# Binding the arginine-rich face of a ribonuclease P protein

One phenylalanine stands out on this site: a flat, greasy ring on a helix, in a crowd of arginines. A binder here has to satisfy both kinds of surface. The target is the protein component of ribonuclease P from Actinomycetota, a protein that helps a catalytic RNA trim precursor tRNAs. The structures and the outcomes below are all computed, not measured in a laboratory.

Target sequence: MPTVGLIRRLRFRDDFLALRRDGRTVRRGPLEVRFRAFDGDQRNSHGCEPRVAYAISRAVGGAVVRNRIRRRLRVLMTDLLDRVDGPPGGDFLVRVLPAAASCDHATLGHHLAAAVGEFSSEEIR

Starting binder, a 63-residue minibinder: EPFDVEERFNIYEDQADETEGNLEEIRKIFKELLEEVRKNGSKKDIRKFIKMYEEYIREVLSR

This is the structural model for those sequences.
Amino acid sequence: MPTVGLIRRLRFRDDFLALRRDGRTVRRGPLEVRFRAFDGDQRNSHGCEPRVAYAISRAVGGAVVRNRIRRRLRVLMTDLLDRVDGPPGGDFLVRVLPAAASCDHATLGHHLAAAVGEFSSEEIR
Amino acid sequence: EPFDVEERFNIYEDQADETEGNLEEIRKIFKELLEEVRKNGSKKDIRKFIKMYEEYIREVLSR
Repeated sequence: MPTVGLIRRLRFRDDFLALRRDGRTVRRGPLEVRFRAFDGDQRNSHGCEPRVAYAISRAVGGAVVRNRIRRRLRVLMTDLLDRVDGPPGGDFLVRVLPAAASCDHATLGHHLAAAVGEFSSEEIR
Repeated sequence: EPFDVEERFNIYEDQADETEGNLEEIRKIFKELLEEVRKNGSKKDIRKFIKMYEEYIREVLSR
């Protein structure tokens, strides 16, 4: 059985502030991914699965289009973050910029993988 | 660092889109965001929130 679905929602304002203050940002095509690795205390705690939030620009399309993109990105993030050679556990904000409106889903997936891959060599800072 | 009401709205909007047009749930979701904007944002941010919320609701009702 594959081990999937171990991603939680990033929800709380203080966590977004910490991500903004201390996170690293990578942009690939119409995607911007911000990442902050868990510190040592968080990594030793129960429930240290990655947490992800999505911010999808309204310029990309209507709700149906945005929901389809989000669902695609959720599947891809689960796969990327479950990899042995993936980034360390932490908080992610995935922003989908207006240019994504002209980008097919396979190309978006390539961009997401490239952006997240930048964090695979991330050391705790 | 300044409060970014547009970014916050987009994050909540993604959650609201998952309700597939359920107005009661959408209202609950954005009530939470409004409280955050009132605590952390300016009067200008509240006006931006209201405008974005009105546009969002129009989009939902036009489906």

The phenylalanine is target Phe16. Near it lie target Leu93, Ala55 and Ile56, and around them target Arg9, Arg13, Arg20, Arg58, Arg66, Arg70, Arg71, Arg74 and Arg95. The starting binder has three helices and meets the arginines mostly with acids. On helix 1, its Arg8 and Ile11 rest on Phe16, and its Asn10 lies along Ala55 and Ile56.

Each mutant below is compared with the parent sequence, meaning the best design so far. Try to guess each answer before reading it.

## Helix 3 and the far end of helix 1

Binder Glu59, on helix 3, forms salt bridges with target Arg58 and Arg66. Binder Thr19, on helix 1, has no steady contact with the target. How would binding to the target shift if the binder took on T19V + E59R?

Result: It would likely weaken, by a plain margin. The model does not place either new side chain reliably, so there are no new contacts to read. Arg59 would put a positive charge where two target arginines had a negative partner, which may be part of the cause, but the two replacements are not separated. The parent sequence stays as it was.

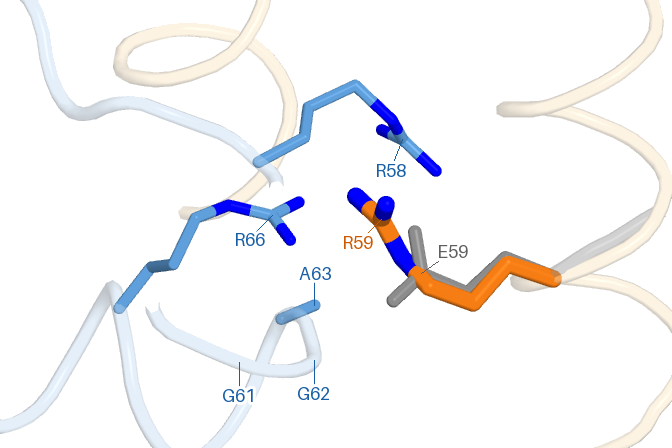
Close-up of E59R, the variant laid onto the earlier design's pose, with the old side chain gray, the new one orange and target Arg58, Gly61, Gly62, Ala63 and Arg66 blue. Only one of the repeated predictions is pictured each time, with dashes for its possible hydrogen bonds; some don't hold up in repeat predictions, and the text doesn't count them.

Binder Glu18, near the end of helix 1, forms a salt bridge with target Arg9. Is E18Q likely to make the binder stickier toward the target?

Result: No, it is likely about as sticky as before. Gln18 is neutral, loses the pairing with Arg9 and only grazes target Arg74. The contacts do not explain why this loss carries no predicted cost. The replacement is not carried forward.

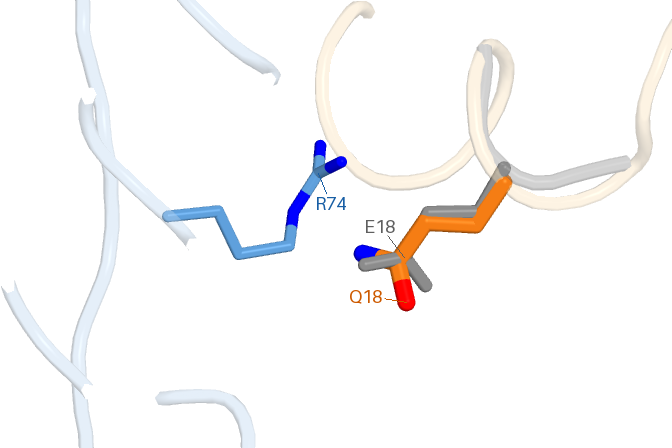
Close-up of E18Q, the old binder laid onto the new pose, with target Arg74 drawn.

Binder Tyr56, on helix 3, makes only a light contact with target Arg58. Is binding to the target worse or better with Y56K?

Result: Worse, and by a large predicted margin. The new lysine has no dependable position in the model. A likely factor is charge, since lysine adds a positive group close to target arginines. The parent sequence is unchanged.

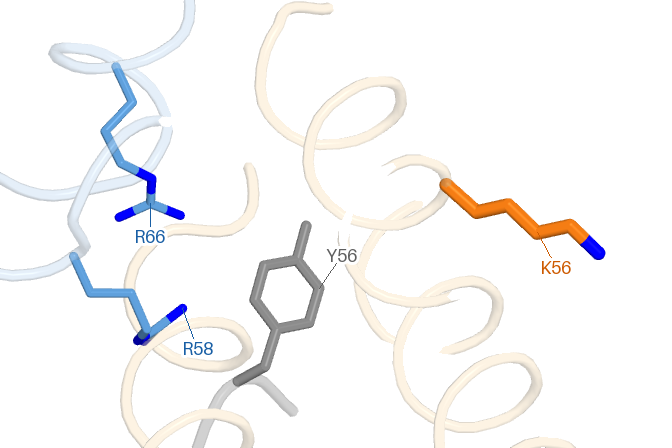
Close-up of Y56K, the variant laid onto the earlier design's pose, with target Arg58 and Arg66 drawn.

## Helix 1 from Arg95 to Arg66

Binder Glu7 forms a salt bridge with target Arg95, and binder Glu13 does the same with target Arg58 and Arg66. Is E7D + E13D tolerated without loss of affinity?

Result: No, some affinity is predicted to be lost. Neither aspartate is placed with confidence. Aspartate keeps the negative charge on a shorter side chain, so reduced reach is a reasonable guess, though the mutant cannot say which position matters more. Both glutamates stay.

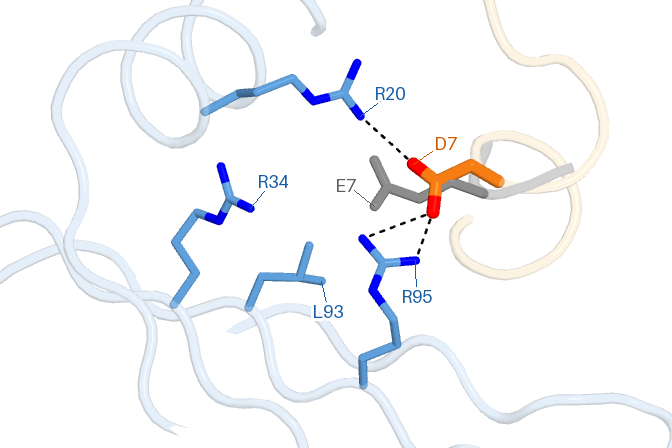
Close-up of E7D, with target Arg20, Arg34, Leu93 and Arg95 drawn.

Binder Glu7 is again paired with target Arg95, while its neighbor Arg8 lies against target Phe16. Give me a call on E7G + R8V: keep, cut, or indifferent?

Result: Cut; binding is predicted to worsen, by a plain margin. The model gives no trustworthy position for either residue. Glycine has no side chain to offer the target, which may contribute, but the share of each replacement is unknown. The parent sequence keeps Glu7 and Arg8.

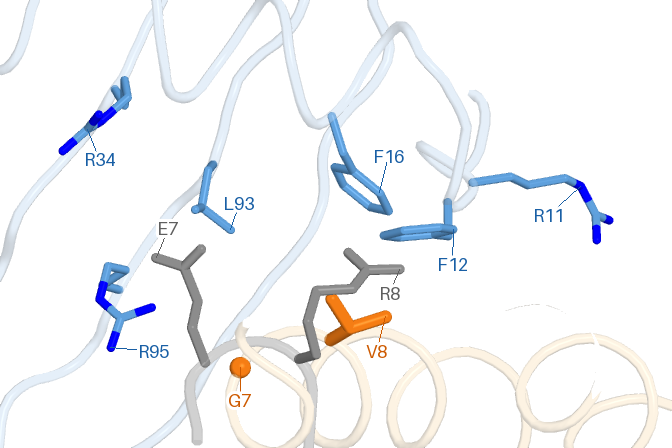
Close-up of E7G + R8V, with target Arg11, Phe12, Phe16, Arg34, Leu93 and Arg95 drawn.

## The Arg9 corner and the Arg20 loop

Binder Glu18 returns, with its salt bridge to target Arg9. How would binding to the target shift if the binder took on E18D?

Result: It would probably strengthen, by a plain margin. Asp18 forms salt bridges with both target Arg9 and Arg74, and binder Asp14 also gains one with Arg9. The likely reason is that negative charge now serves more of the arginine cluster. E18D is carried forward into the parent sequence.

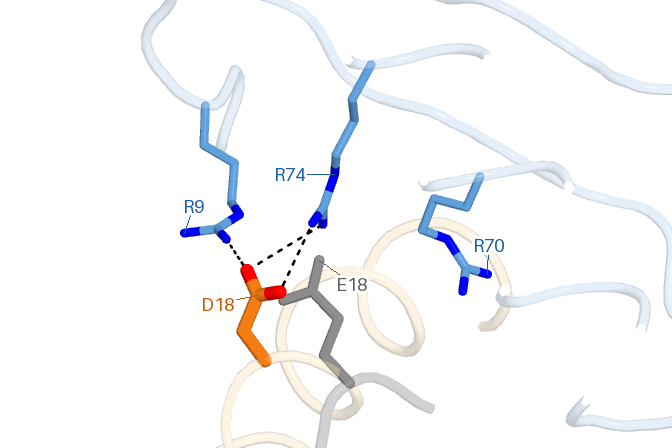
Close-up of E18D, with target Arg9, Arg70 and Arg74 drawn.

Binder Asp4 sits in the loop before helix 1 and only brushes target Arg20 and Arg95. Is D4Y likely to make the binder stickier toward the target?

Result: No, stickiness is predicted to stay about the same. Tyr4 lies against Arg20, and binder Glu7 gains a salt bridge with target Arg34. The new aromatic contact may simply offset the lost negative charge. D4Y is not carried forward.

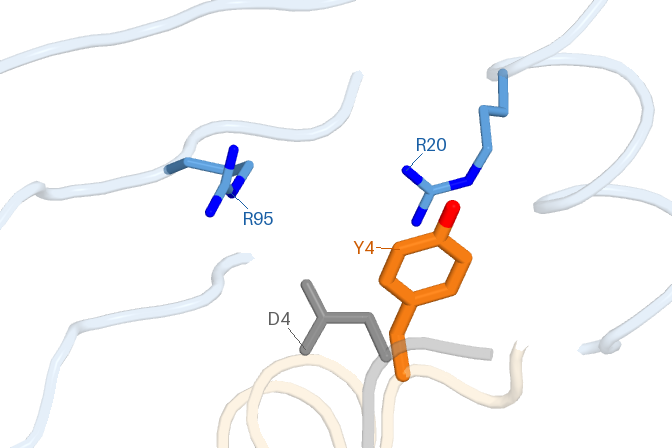
Close-up of D4Y, with target Arg20 and Arg95 drawn.

## The Leu93 strand and the Arg71 helix

In the current parent sequence, binder Glu7 forms salt bridges with target Arg20 and Arg95. Is binding to the target worse or better with E7L?

Result: Better, by a large predicted margin. Leu7 gives up both salt bridges and settles against target Leu93. Elsewhere, binder Arg8 hydrogen-bonds to the backbone of target Arg11, Glu13 pairs with Arg70 and Asp17 touches Asn67. In exchange, Arg8 leaves Phe16, Asn10 leaves Ile56 and Ile11 leaves Leu93. The probable gain is a greasy side chain meeting a greasy one. E7L joins the parent sequence.

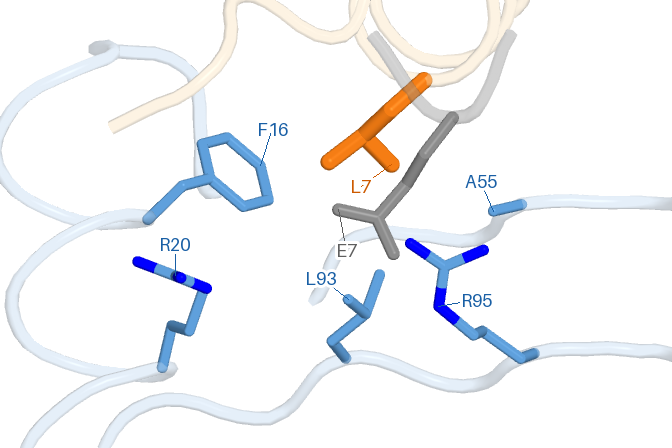
Close-up of E7L, with target Phe16, Arg20, Ala55, Leu93 and Arg95 drawn.

Binder Asp17, on helix 1, lies against target Asn67 and forms a salt bridge with target Arg71. Is D17Y tolerated without loss of affinity?

Result: Yes, and predicted affinity even improves, by a plain margin. Tyr17 spreads over target Asn67, Arg70, Arg71 and Arg74 and hydrogen-bonds to Arg71. Binder Glu1 now rests on Arg20, Leu7 on Arg95 and Arg8 on Phe16. Arg8 loses its hydrogen bond to Arg11, Asp14 its packing against Arg70 and Tyr56 its contact with Ala63. A broad aromatic ring probably suits several arginines at once. D17Y is carried forward.

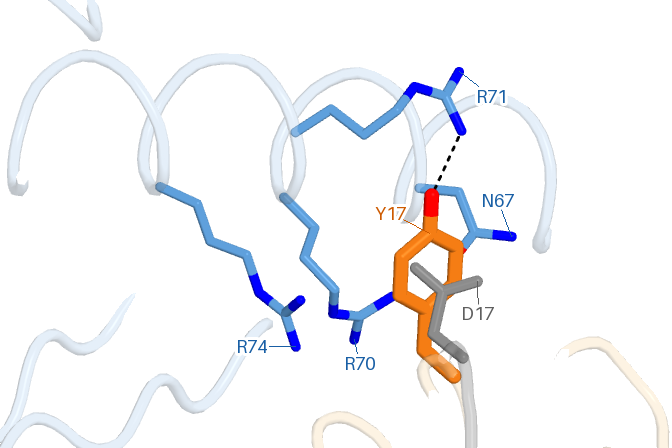
Close-up of D17Y, with target Asn67, Arg70, Arg71 and Arg74 drawn.

## The Ala55–Ile56 strand, its neighbors and Arg13

Binder Asn10 lies along target Ala55 and Ile56, and its side chain hydrogen-bonds to the backbone of Ile56. Give me a call on N10D: keep, cut, or indifferent?

Result: Indifferent; predicted binding is flat. Asp10 still lies along both residues but lacks the hydrogen bond. Binder Asp14 gains packing against target Arg70, while Glu55 loses a salt bridge with Arg58. These small gains and losses may cancel. The parent sequence keeps Asn10.

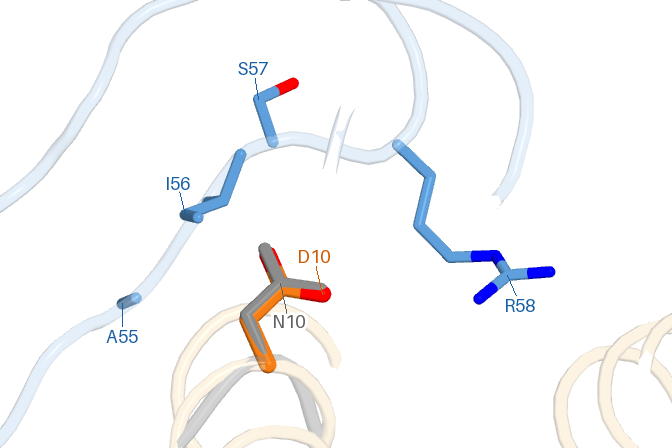
Close-up of N10D, with target Ala55, Ile56, Ser57 and Arg58 drawn.

Binder Leu7 sits against target Leu93 and Arg95. How would binding to the target shift if the binder took on L7Y?

Result: It would likely weaken, and by a lot. Tyr7 touches target Ala55 as well as Leu93 and Arg95, so its own contacts look fuller. Nearby, binder Ile11 trades Leu93 for Ala55, Asp14 hydrogen-bonds to the backbone of Tyr54 and Gln15 reaches Arg11. Glu59, however, loses its salt bridges with Arg58 and Arg66. The larger ring may disturb how the rest of the binder sits. Leu7 stays.

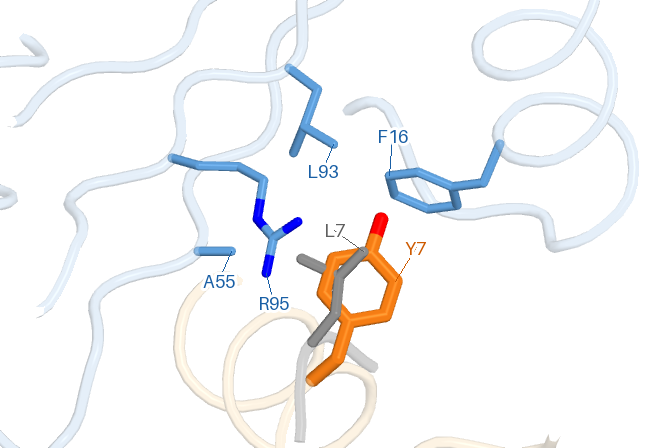
Close-up of L7Y, with target Phe16, Ala55, Leu93 and Arg95 drawn.

Binder Asn10 has the contacts just described, and binder Asn40, on helix 2, lies against target Arg13. Is N10D + N40Y likely to make the binder stickier toward the target?

Result: Yes, likely stickier, by a plain margin. Asp10 keeps Ala55 and Ile56 without the hydrogen bond, and Tyr40 still lies against Arg13. Binder Asp14 gains packing against Arg70, while Met52 and Glu55 lose their contacts with Arg58. Since N10D alone is flat in this same parent sequence, the gain seems to need N40Y, either by itself or together with Asp10. Both replacements are carried forward.

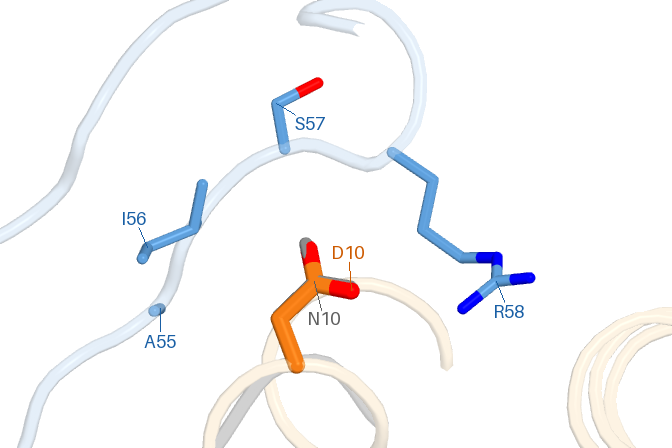
Close-up of N10D, with target Ala55, Ile56, Ser57 and Arg58 drawn.

Binder Glu36, also on helix 2, just reaches target Arg13. Is binding to the target worse or better with E36D?

Result: Worse, by a large predicted margin. Oddly, Asp36 forms a salt bridge with Arg13, and binder Asp18 gains packing against Arg9. The losses are on helix 1: Asp10 leaves Ile56, Gln15 leaves Arg9 and Asp14 loses a backbone hydrogen bond to Arg74. The contacts do not explain how a change on helix 2 leads to this. Glu36 stays.

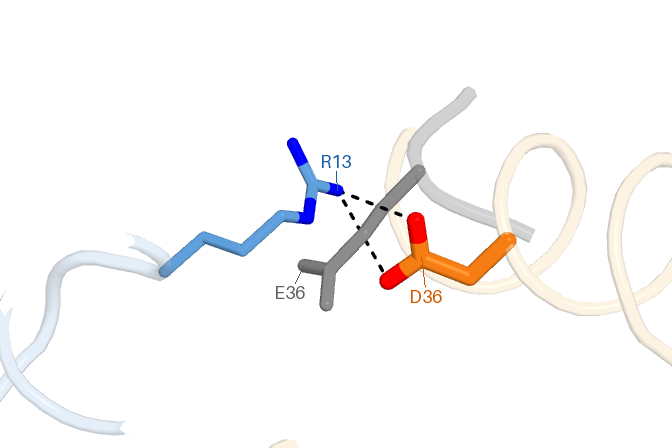
Close-up of E36D, with target Arg13 drawn.

## The middle of helix 1

Binder Tyr17 covers target Asn67, Arg70 and Arg71 and hydrogen-bonds to Arg71. Is Y17D tolerated without loss of affinity?

Result: No, a large loss of affinity is predicted. Asp17 keeps Asn67 and forms a salt bridge with Arg70, but covers less of the arginine surface. Binder Met52 gains Arg58, while Asp10 leaves Ile56 and Asp14 leaves Tyr54. Losing the broad aromatic surface is the likely reason, consistent with the earlier D17Y result. Tyr17 stays.

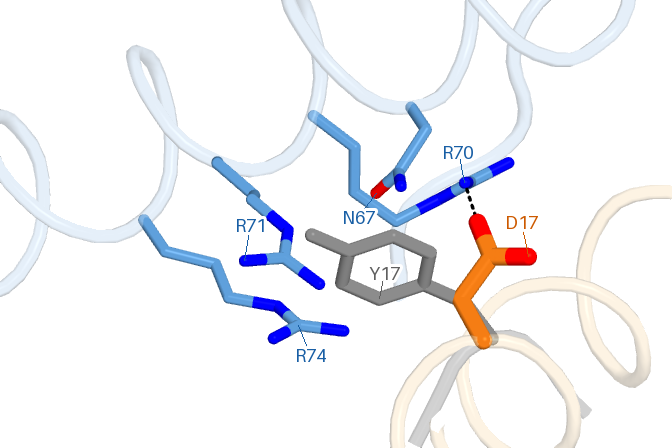
Close-up of Y17D, with target Asn67, Arg70, Arg71 and Arg74 drawn.

Binder Ile11 nestles against target Phe16 and Leu93. Give me a call on I11D: keep, cut, or indifferent?

Result: Cut; binding is predicted to worsen greatly. Asp11 touches neither residue and only skims target Arg11. Binder Asp4 gains a salt bridge with Arg95, Leu7 shifts from Arg95 to Phe16, and Asp10 swaps its packing on Ile56 for a hydrogen bond to that residue's backbone. Glu13 loses its pairing with Arg58. A charged group is probably a poor match for this greasy spot. Ile11 stays.

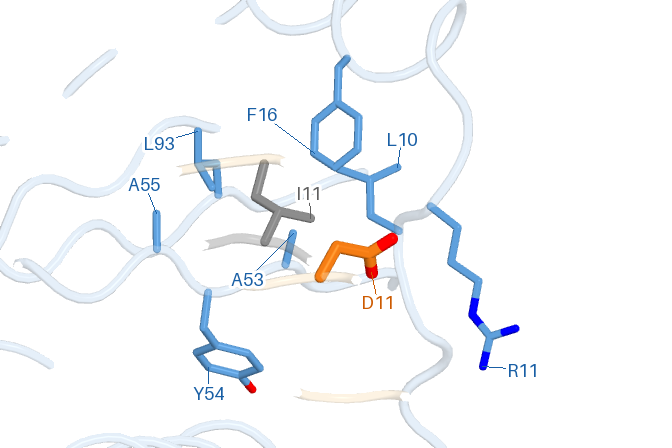
Close-up of I11D, with target Leu10, Arg11, Phe16, Ala53, Tyr54, Ala55 and Leu93 drawn.

Binder Asp14 forms salt bridges with target Arg9, Arg70 and Arg74, lies against Tyr54 and Arg70, and hydrogen-bonds to Arg74 through its backbone. How would binding to the target shift if the binder took on D14W?

Result: It would likely weaken, by a large margin. Trp14 lies against Arg9, Tyr54, Arg70 and Arg74 but has no charge to pair with them. Binder Arg8 hydrogen-bonds to the backbone of Arg11, and Asp10 gains a hydrogen bond to the backbone of Ile56 and a salt bridge with Arg58. Packing is lost between Leu7 and Arg95, Asp10 and Ile56, and Ile11 and Leu93. The missing negative charge is the likeliest cause. Asp14 stays.

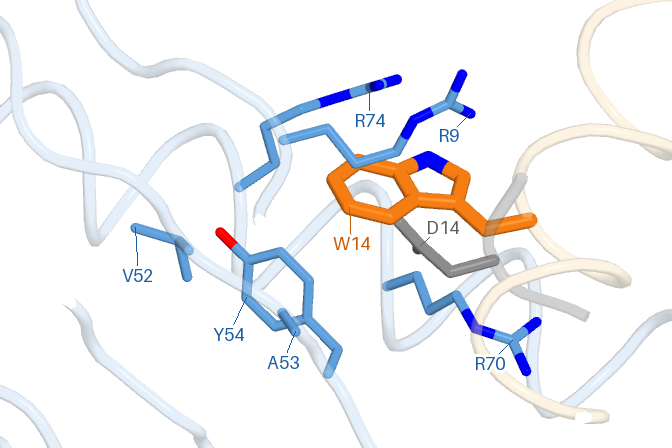
Close-up of D14W, with target Arg9, Val52, Ala53, Tyr54, Arg70 and Arg74 drawn.

The same binder Asp14, with the same contacts, is replaced by a smaller neutral side chain. Is D14Q likely to make the binder stickier toward the target?

Result: No, likely far less sticky. Gln14 still lies against Tyr54 and Arg70, but all three salt bridges and the backbone hydrogen bond are gone. Binder Arg8 again bonds to the backbone of Arg11, Ile11 touches Arg11 and Met52 touches Arg58. The packing lost elsewhere is the same as with Trp14. Two neutral replacements of different shape both fail in the predictions, which again points to charge. The parent sequence stands.

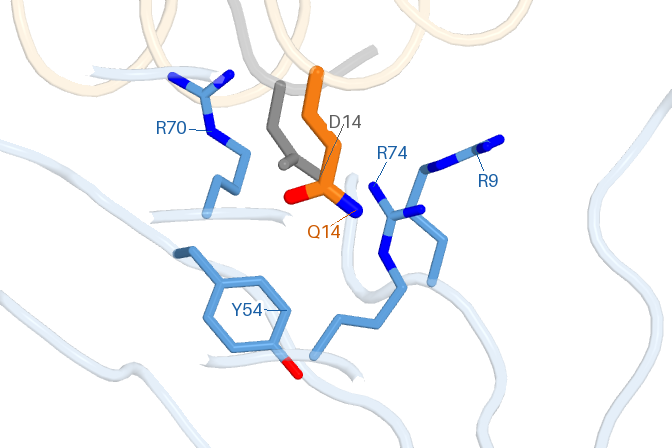
Close-up of D14Q, with target Arg9, Tyr54, Arg70 and Arg74 drawn.

## The best design and what this target wants from a binder

The best design carries E7L, N10D, D17Y, E18D and N40Y, and is predicted to bind far better than the starting binder.

Final binder sequence: EPFDVELRFDIYEDQAYDTEGNLEEIRKIFKELLEEVRKYGSKKDIRKFIKMYEEYIREVLSR

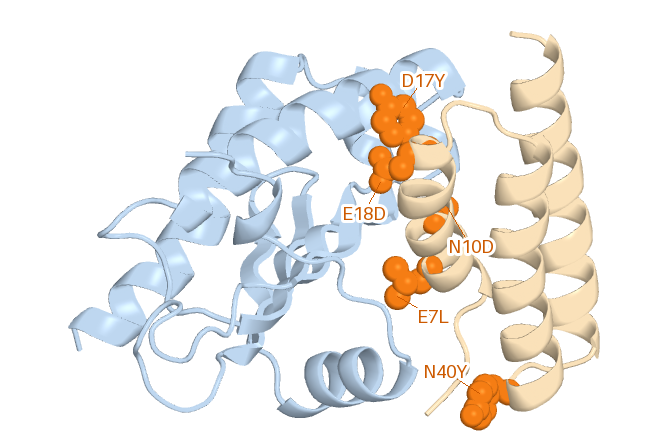
The whole final complex, with the target pale blue, the binder pale orange and the side chains that differ from the start shown as orange spheres.

The predictions favor a binder whose first helix alternates between two jobs. Toward target Leu93 and Phe16 it needs greasy side chains of moderate size. Leucine at position 7 is favored over glutamate and tyrosine, and isoleucine at 11 over aspartate.

Toward target Arg9, Arg70 and Arg74 it needs negative charge. Aspartate at 14 is favored over both tryptophan and glutamine, however well those pack. Aspartate at 18 is favored over glutamate, while glutamine there merely matches glutamate.

Position 17 shows that acid is not always the best partner for arginine. Tyrosine, lying across Arg70 and Arg71, is favored over aspartate in both directions of the swap. Tyrosine at 40, against Arg13, also looks helpful, though it is tried only alongside N10D.

Other positions call for restraint. Glutamate at 36 is favored over aspartate for reasons the contacts leave open. Glutamates at 13 and 59 pair with Arg58 and Arg66 and seem worth keeping, but they are changed only in combination with other positions. Positions 4 and 10 appear forgiving of the single replacements tried.

What to avoid, on these predictions, is lysine at 56, a charge buried against Phe16 and Leu93, and a neutral residue at 14. A fuller set of contacts at one residue is no guarantee either: Tyr7 and Trp14 both touch plenty of the target, and both are predicted to weaken binding.